The target is bacterial ferritin.

Target sequence: MLKPEMIAKLNEQITAEMYASNLYLQMSAWCEEQGLSGAAAFFRQHVPEELSHRDKFIDYLIECDAPVTVGAVAAPPTEFKNLVDMINKAFEHELKVTALINAMAEMALDFKDFNTFNMLQFFIAEQREEEVLFRGILDQVKLVAFKGETGEAMYLINQYLQRLATTHSH

Starting minibinder sequence: QSILDRLFDFREDMQAAKRNKNGPGLKAAVEDLKEQISDLFAEAEGSEDAPFYESILNHLDGLLEELEQ

Computed backbone of the complex, before any changes:
């Protein structure tokens, strides 16, 4: 039986995953508006991924006979300085999600809630892959000296993101 | 082989070397890309593309310096 504090954290994570989905949707829409269709596709593929993560938390609560509470979701930012700014903001957001997952895993261990700790291992692995993905993208941004300006570097990073979108969602 | 292909090969080589803690592999991947971009830079001599390739080469030299520390 889940402790009330664990139920609260799992429900907060449902809201956090929905926010992440909306954030990536907004990022994709911004990229489309800028004519950056490769970047748009890259961010757009994350939308259903975040919703699948939301669904895993919902399903786990149901399996544990615990209440599901769908909270209010904050609006994501709608303005970005450029694509580099957006990539950094996406990476910063993933680091925040990692911190939330790690905090839940620590709480599960403190409660000796090994079932929740085991369920969270999927997300710990997913976050590791997302961090590697975004670090790799930022490494490429640095490699081609892309500072956010229109030009060869921007076009190349847009193509790079397009290929990531077509070959693998993490 | 396009520059996009070369960047993806480089990404894969760097990730594999990092997973295996293969320092010589990291250096080899950077040196290999540097050779490839040097060829593109030479082909682009006098064109508007040359500064772009030169920027990449400068970054790769920085990576090699870091790997030797």
């Amino acid at each position: 039986m889940l402790k009330p504090e664990m139920i609260a954290k799992l429900n907060e994570q449902i809201t956090a995953e929905m926010y992440a989905s909306n954030l990536y949707l907004q990022m994709s829409a911004w990229c489309e508006e800028q004519g950056l269709s490769g970047a748009a596709a890259f961010f757009r593929q994350h939308v259903p991924e975040e919703l699948s993560h939301r669904d895993k938390f919902i399903d786990y609560l149901i399996e544990c006979d615990a209440p599901v509470t769908v909270g209010a979701v904050a609006a994501p930012p709608t303005e970005f300085k450029n694509l580099v700014d957006m990539i950094n903001k996406a990476f910063e957001h993933e680091l925040k999600v990692t911190a939330l997952i790690n905090a839940m895993a620590e709480m599960a261990l403190d409660f000796k809630d090994f079932n929740t700790f085991n369920m969270l291992q999927f997300f710990i692995a997913e976050q590791r892959e997302e961090e590697v993905l975004f670090r790799g993208i930022l490494d490429q941004v640095k490699l081609v000296a892309f500072k956010g300006e229109t030009g060869e570097a921007m076009y190349l990073i847009n193509q790079y993101l397009q290929r990531l979108a077509t070959t693998h969602s993490h | 082989q396009s520059i996009l292909d070369r960047l993806f090969d480089f990404r894969e080589d760097m990730q594999a070397a990092k997973r295996n803690k293969n320092g010589p592999g990291l250096k080899a991947a950077v040196e290999d890309l540097k050779e490839q971009i040097s060829d593109l830079f030479a082909e682009a001599e006098g064109s508007e593309d040359a500064p772009f390739y030169e920027s990449i080469l400068n970054h790769l030299d920085g990576l090699l310096e870091e790997l030797e520390q």

However plausible they seem, the structures and binding effects described here are computed predictions, not measurements.

Trial 1. Does the binder variant D5→W + L7→I gain or lose predicted affinity compared with the starting design?

Result: It loses a great deal, and no reliable binding pose emerges. In the binder's first helix, D5 forms a salt bridge with target R163, while L7 rests against target L143 and L156. Tryptophan removes the charge and isoleucine reshapes the hydrophobic contact, so either could be responsible. The starting sequence remains the working design.

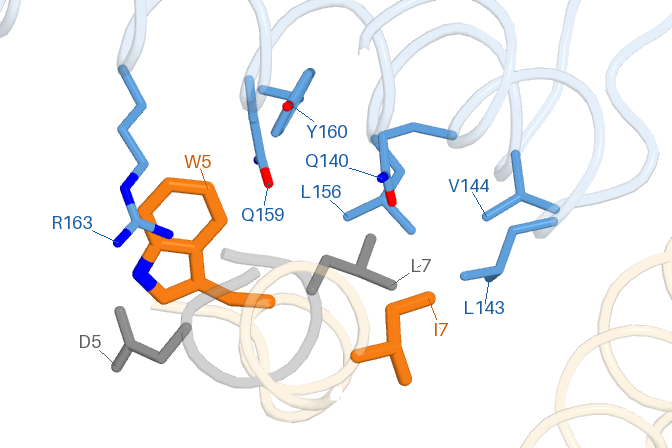
D5→W + L7→I near target L143, L156 and R163, with old side chains gray, new ones orange and target residues blue. In every panel, a dashed line is a polar contact in that particular model; the description keeps to bonds found in a majority of the models.

Trial 2. Is L7→K + S55→I likely to strengthen binding?

Result: No, it is predicted to weaken it greatly, leaving no credible pose. Lysine brings a charge to where binder L7 meets two target leucines, a plausible cause. Binder S55, in the third helix, only grazes target L143 and A145, but its replacement may contribute.

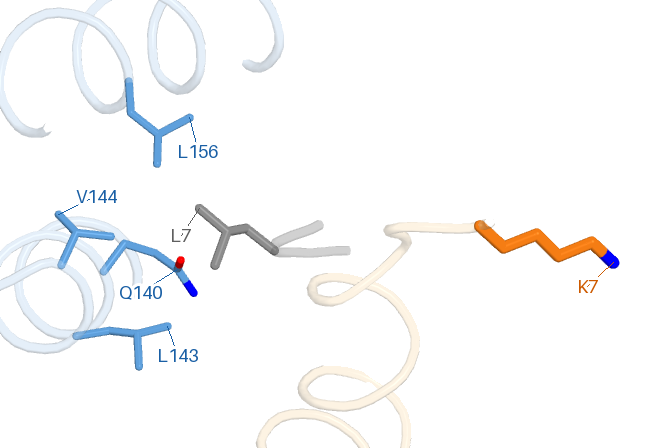
L7→K superimposed on the earlier pose, near target L143 and L156.

Trial 3. May I ask whether L7→P + F52→M is bad news for binding?

Result: Yes, the prediction is very bad news, and the binder cannot be placed with confidence. Proline probably disrupts the first helix. Methionine also replaces a third-helix ring that lies against target V144, E152, A153 and L156, and the two effects cannot be separated.

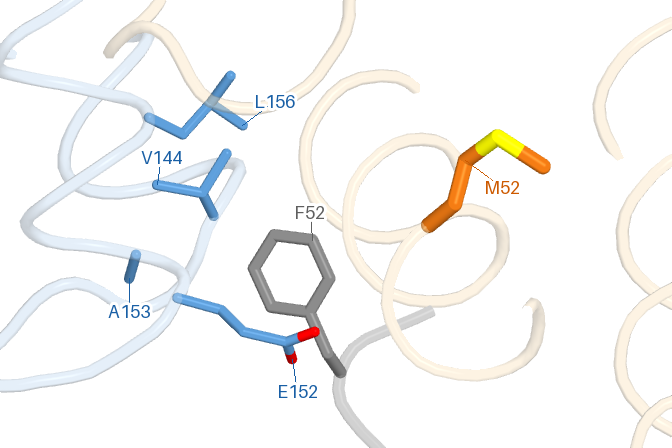
F52→M overlaid on the earlier pose, beside target V144, E152, A153 and L156.

Trial 4. Does I3→L + N22→D gain or lose affinity relative to the working design?

Result: It gains predicted affinity and becomes the working design. Binder position 3 touches target L156 both before and after, while loop position 22 makes no lasting target contact. Leucine may suit the helix better than β-branched isoleucine, but the contacts do not explain the gain.

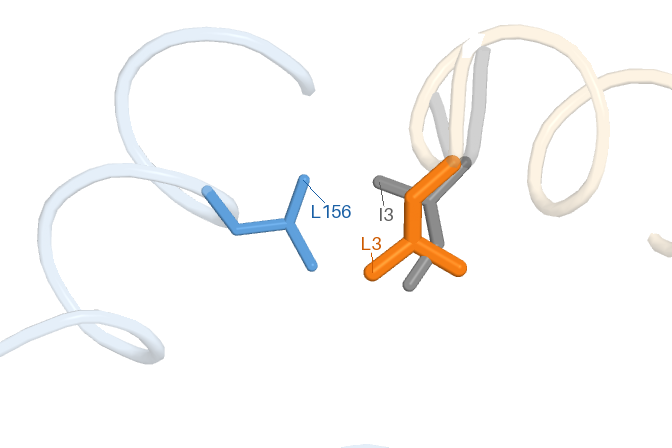
I3→L beside target L156.

Trial 5. Is R11→M + F41→Y likely to tighten binding?

Result: No, modelled binding is much weaker. In the first helix, methionine still lies against target Y160 and reaches target G136, but it loses arginine's hydrogen bond to Y160. That polar contact may matter, although the second-helix substitution at 41, which has no steady contact with ferritin, could disturb the binder's fold.

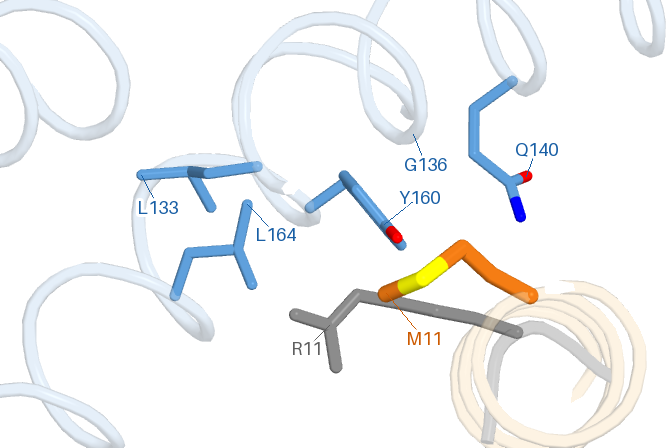
R11→M near target G136, Q140 and Y160.

Trial 6. Would L3→K + L60→M be bad news for binding?

Result: Yes, predicted binding suffers badly, with no dependable pose. Binder L3 covers target L156, and binder L60, in the third helix, covers target L143. Charged lysine seems a poor partner for leucine, though the more flexible methionine may share the blame.

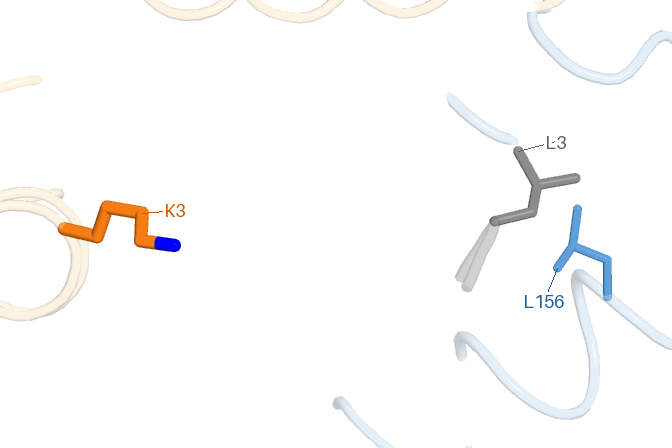
L3→K placed on the earlier pose, next to target L156.

Trial 7. Does F10→M + I56→L gain or lose affinity?

Result: It loses predicted affinity heavily. Binder M10 keeps the contact with target L143, but L56 in the third helix gives it up, retaining only target V144. Binder L60 also loses target L143, and binder F52 loses target V144. New contacts from binder L7 and H59 apparently cannot offset the thinner cover over this hydrophobic patch.

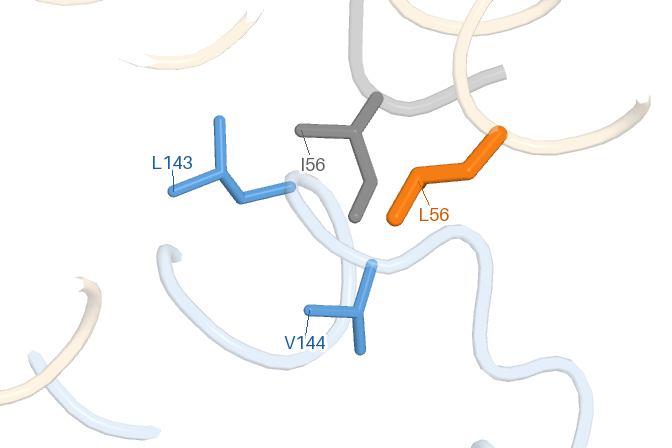
I56→L beside target L143 and V144.

Trial 8. Is H59→N likely to strengthen binding?

Result: Yes, stronger binding is predicted, and the substitution joins the working design. The third-helix histidine leans against target K142 and L143. Asparagine still touches L143 and forms hydrogen bonds to the backbone of both residues. As this is the only substitution, the gain belongs to it, probably because the compact amide fits those backbone groups.

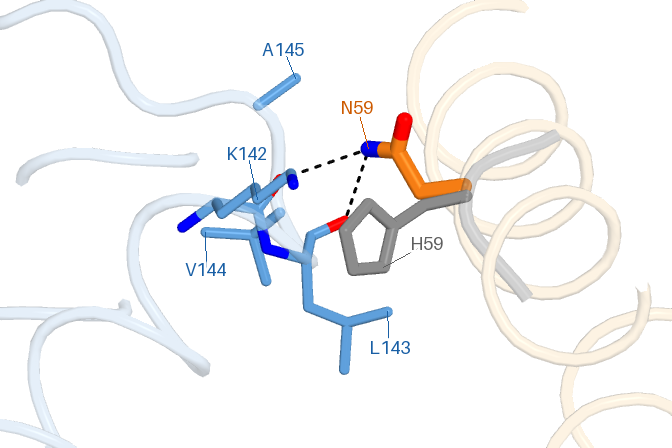
H59→N near target K142 and L143.

Trial 9. If you don't mind my asking, is D49→S bad news for binding?

Result: No, the prediction is neither good nor bad, and the working design keeps D49. This third-helix aspartate sits near target E152, which is also negative. Serine replaces that pairing with a hydrogen bond, yet the better-looking contact brings no clear benefit here.

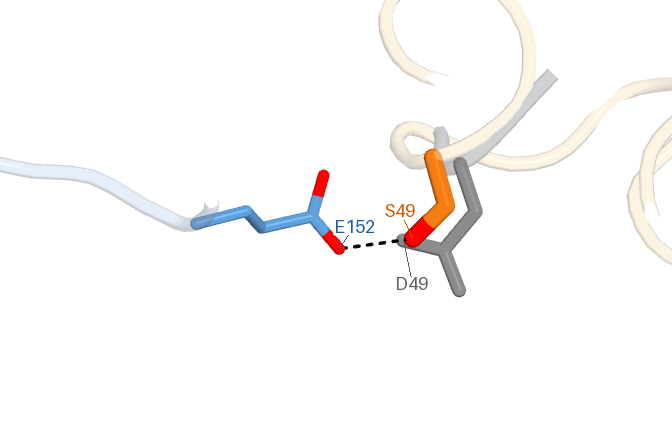
D49→S beside target E152.

Trial 10. Does L4→G + F52→L gain or lose affinity against the working design?

Result: It gains computed affinity, and both substitutions are kept. Binder L4 lies against target L156, Q159, Y160 and R163, whereas glycine only brushes the first two. Binder L52 keeps target E152 but gives up V144 and A153.

Meanwhile, the backbone of binder L7 gains a hydrogen bond to target Q140. Binder R11 gains a salt bridge with target D139 and loses its hydrogen bond to target Y160, and binder F8 and R11 both leave target L164. Smaller side chains may let the binder settle differently, though neither substitution can be credited alone.

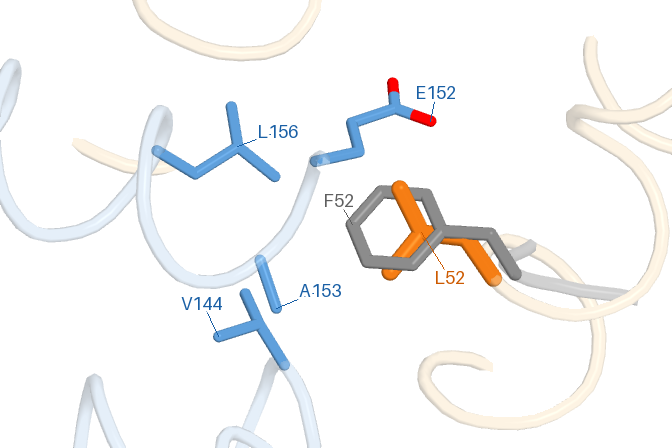
F52→L among target V144, E152, A153 and L156.

Trial 11. Is E12→Q + D49→S likely to improve binding?

Result: Yes, binding is expected to improve, and this becomes the working design. Binder S49 again swaps a like-charge pairing for a hydrogen bond to target E152. In the first helix, Q12 just grazes target Y160, where glutamate has no steady contact. Binder F8 and L52 pick up target L164 and L156, respectively, while binder K18 loses its salt bridge with target D139. Since D49→S alone is neutral in trial 9, the gain may depend on Q12 or on the substitutions adopted in between.

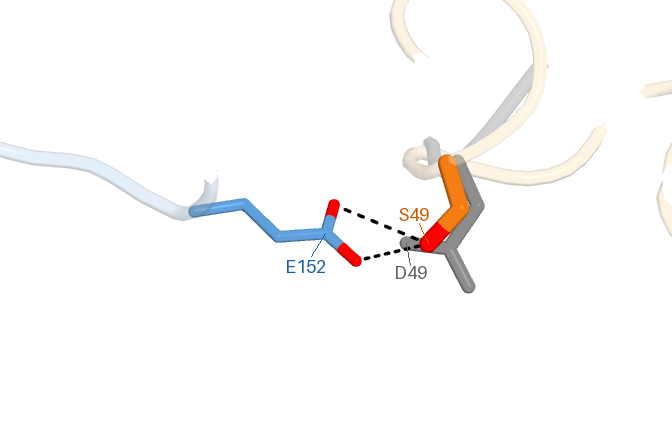
D49→S next to target E152.

Trial 12. May I ask whether F8→Y + I56→L spells bad news for binding?

Result: Yes, the predicted loss is large. In the first helix, tyrosine keeps the ring's contacts with target Y160, R163 and L164 and adds a hydrogen bond to target T167. Binder L56 still meets target L143 and V144, although binder N59 stops packing against L143. These modest changes hardly explain the loss, but I56→L also features in trial 7, which casts suspicion on leucine's shape there.

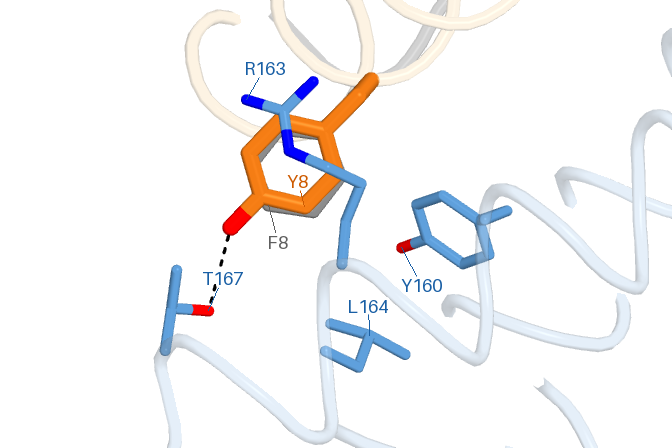
F8→Y near target Y160, R163, L164 and T167.

Trial 13. Does L3→Y + F8→V gain or lose affinity?

Result: It loses much of its predicted affinity and finds no convincing pose. Valine is probably too short to span target Y160, R163 and L164 as binder F8 does. Tyrosine may also be too bulky where binder L3 meets target L156.

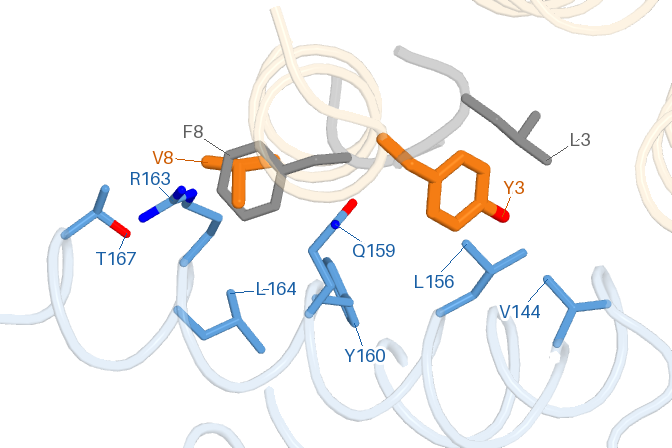
L3→Y + F8→V near target L156, Y160, R163 and L164.

Trial 14. Is L3→M + L52→H likely to strengthen binding?

Result: No, computed binding is far weaker. Binder M3 still touches target L156, but H52 loses it and keeps only target E152. Binder L7 also leaves L156, and the hydrogen bonds from binder L7 and R11 to target Q140 vanish. New first-helix contacts with target Q159, Y160 and T167 suggest a shifted, less favorable fit.

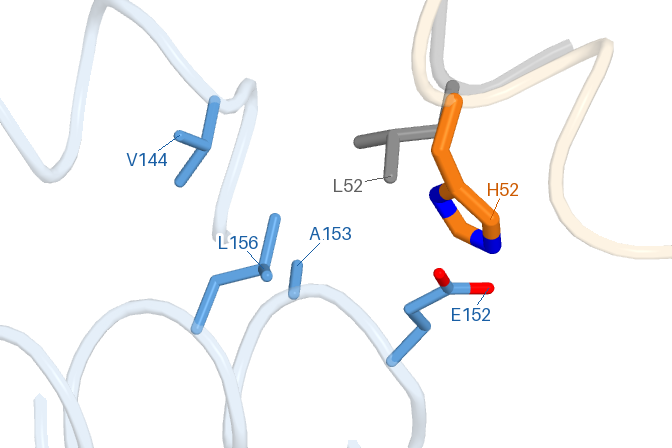
L52→H near target E152 and L156.

Trial 15. Is L33→Y + S49→D bad news for binding?

Result: Yes, predicted binding falls sharply, and no pose is trustworthy. Aspartate restores a negative charge where serine bonds to target E152, although the reverse exchange is neutral in trial 9. Binder L33, in the second helix, scarcely reaches target L143, so a bulky tyrosine there might instead upset the binder's own packing.

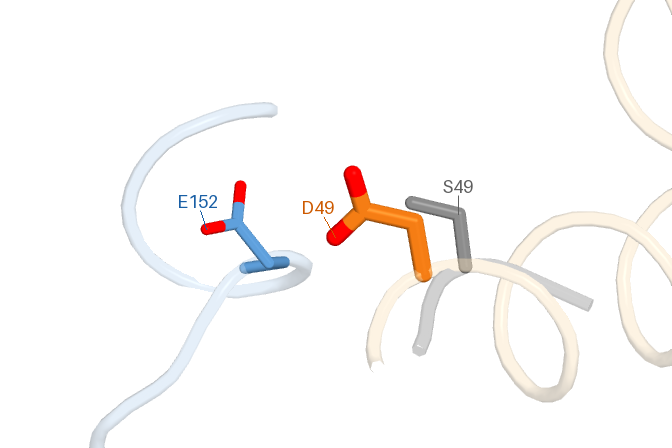
S49→D beside target E152.

Trial 16. Does L7→K + I56→L gain or lose affinity?

Result: It loses modelled affinity by a wide margin, with no reliable placement. Binder L7 lies against target L156, and binder I56 against target L143 and V144. A misplaced charge and altered branching are both plausible causes, as each substitution appears in earlier losing pairs.

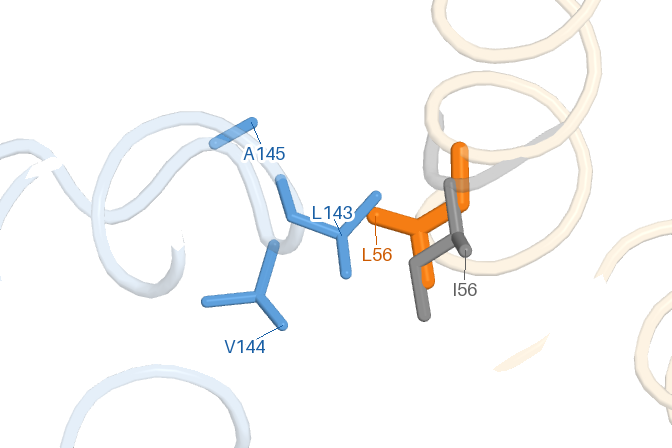
I56→L mapped onto the earlier pose, near target L143, V144 and A145.

Trial 17. Is I56→Y likely to tighten binding?

Result: No, this substitution alone is predicted to weaken it greatly. Tyrosine keeps target V144 but loses L143, and binder L52 parts from target L156. The salt bridge from binder K18 to target D139 returns without rescuing the design. The large ring probably fits poorly in a space that suits isoleucine.

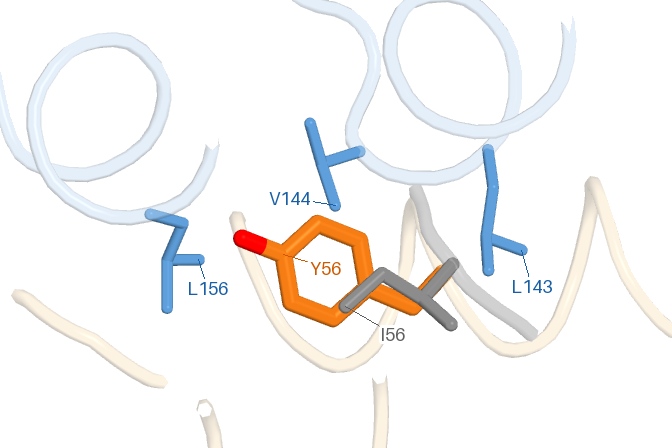
I56→Y near target L143, V144 and L156.

Trial 18. Might I ask whether L52→V + S55→L is bad news for binding?

Result: Yes, predicted binding is weaker. Valine keeps target E152 but appears too short to reach target L156. Leucine at binder position 55 makes firmer contact with target A145 than serine does, yet the pair still falls behind.

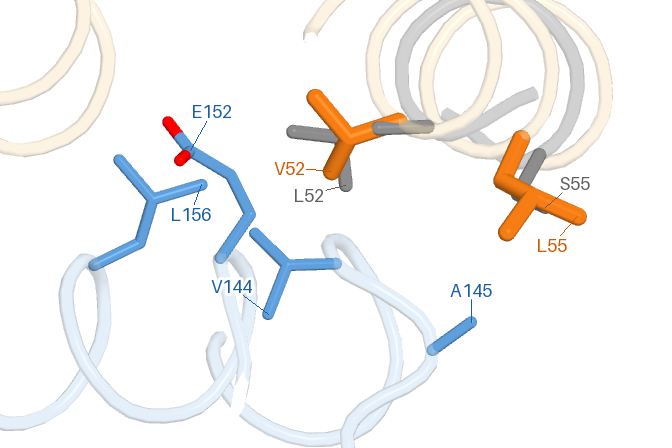
L52→V + S55→L near target A145, E152 and L156.

Trial 19. Does L7→Q + R11→A gain or lose affinity compared with the working design?

Result: It loses predicted affinity. Binder Q7 hydrogen-bonds to target Q140 and touches Y160, but leaves target L156. Alanine still contacts target Q140 and Y160, while forfeiting arginine's salt bridge with D139 and hydrogen bond to Q140. Binder K18 pairs with target D139 again, apparently without making up the difference.

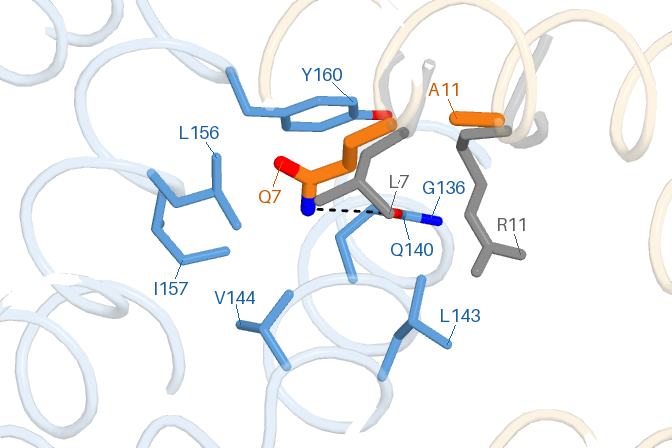
L7→Q + R11→A near target Q140, L156 and Y160.

The best design overall comes from trial 11 and is predicted to bind far better than the start. It carries I3→L + L4→G + E12→Q + N22→D + D49→S + F52→L + H59→N.

Final sequence: QSLGDRLFDFRQDMQAAKRNKDGPGLKAAVEDLKEQISDLFAEAEGSESAPLYESILNNLDGLLEELEQ

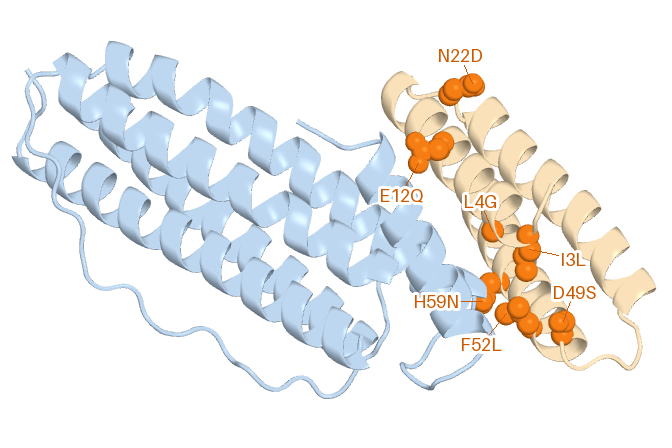
The final complex, with the target pale blue, the binder pale orange and side chains that differ from the start as orange spheres.

The predictions favor a binder whose first and third helices cover ferritin's hydrophobic patch with well-fitted nonpolar side chains. Binder L3, L7 and L52 meet target L156, while binder F10, I56 and L60 meet target L143, with I56 also reaching target V144. The ring of binder F8 spans target Y160, R163 and L164.

Around this patch, the favored design has matching polar groups. Binder D5 pairs with target R163, binder R11 with target D139 and Q140, and uncharged binder S49 with target E152. The amide of binder N59 bonds to the target backbone at K142 and L143, and it provides the only gain traced to a single substitution.

The predictions disfavor tyrosine at binder position 56. On the less certain evidence of paired substitutions, they also disfavor leucine at 56, lysine at 3, replacing L7 or F8, removing the arginine at 11, and residues at 52 that give up leucine's contact with target L156. An added hydrogen bond or salt bridge does not by itself ensure better predicted binding, especially when hydrophobic contact is lost along the way.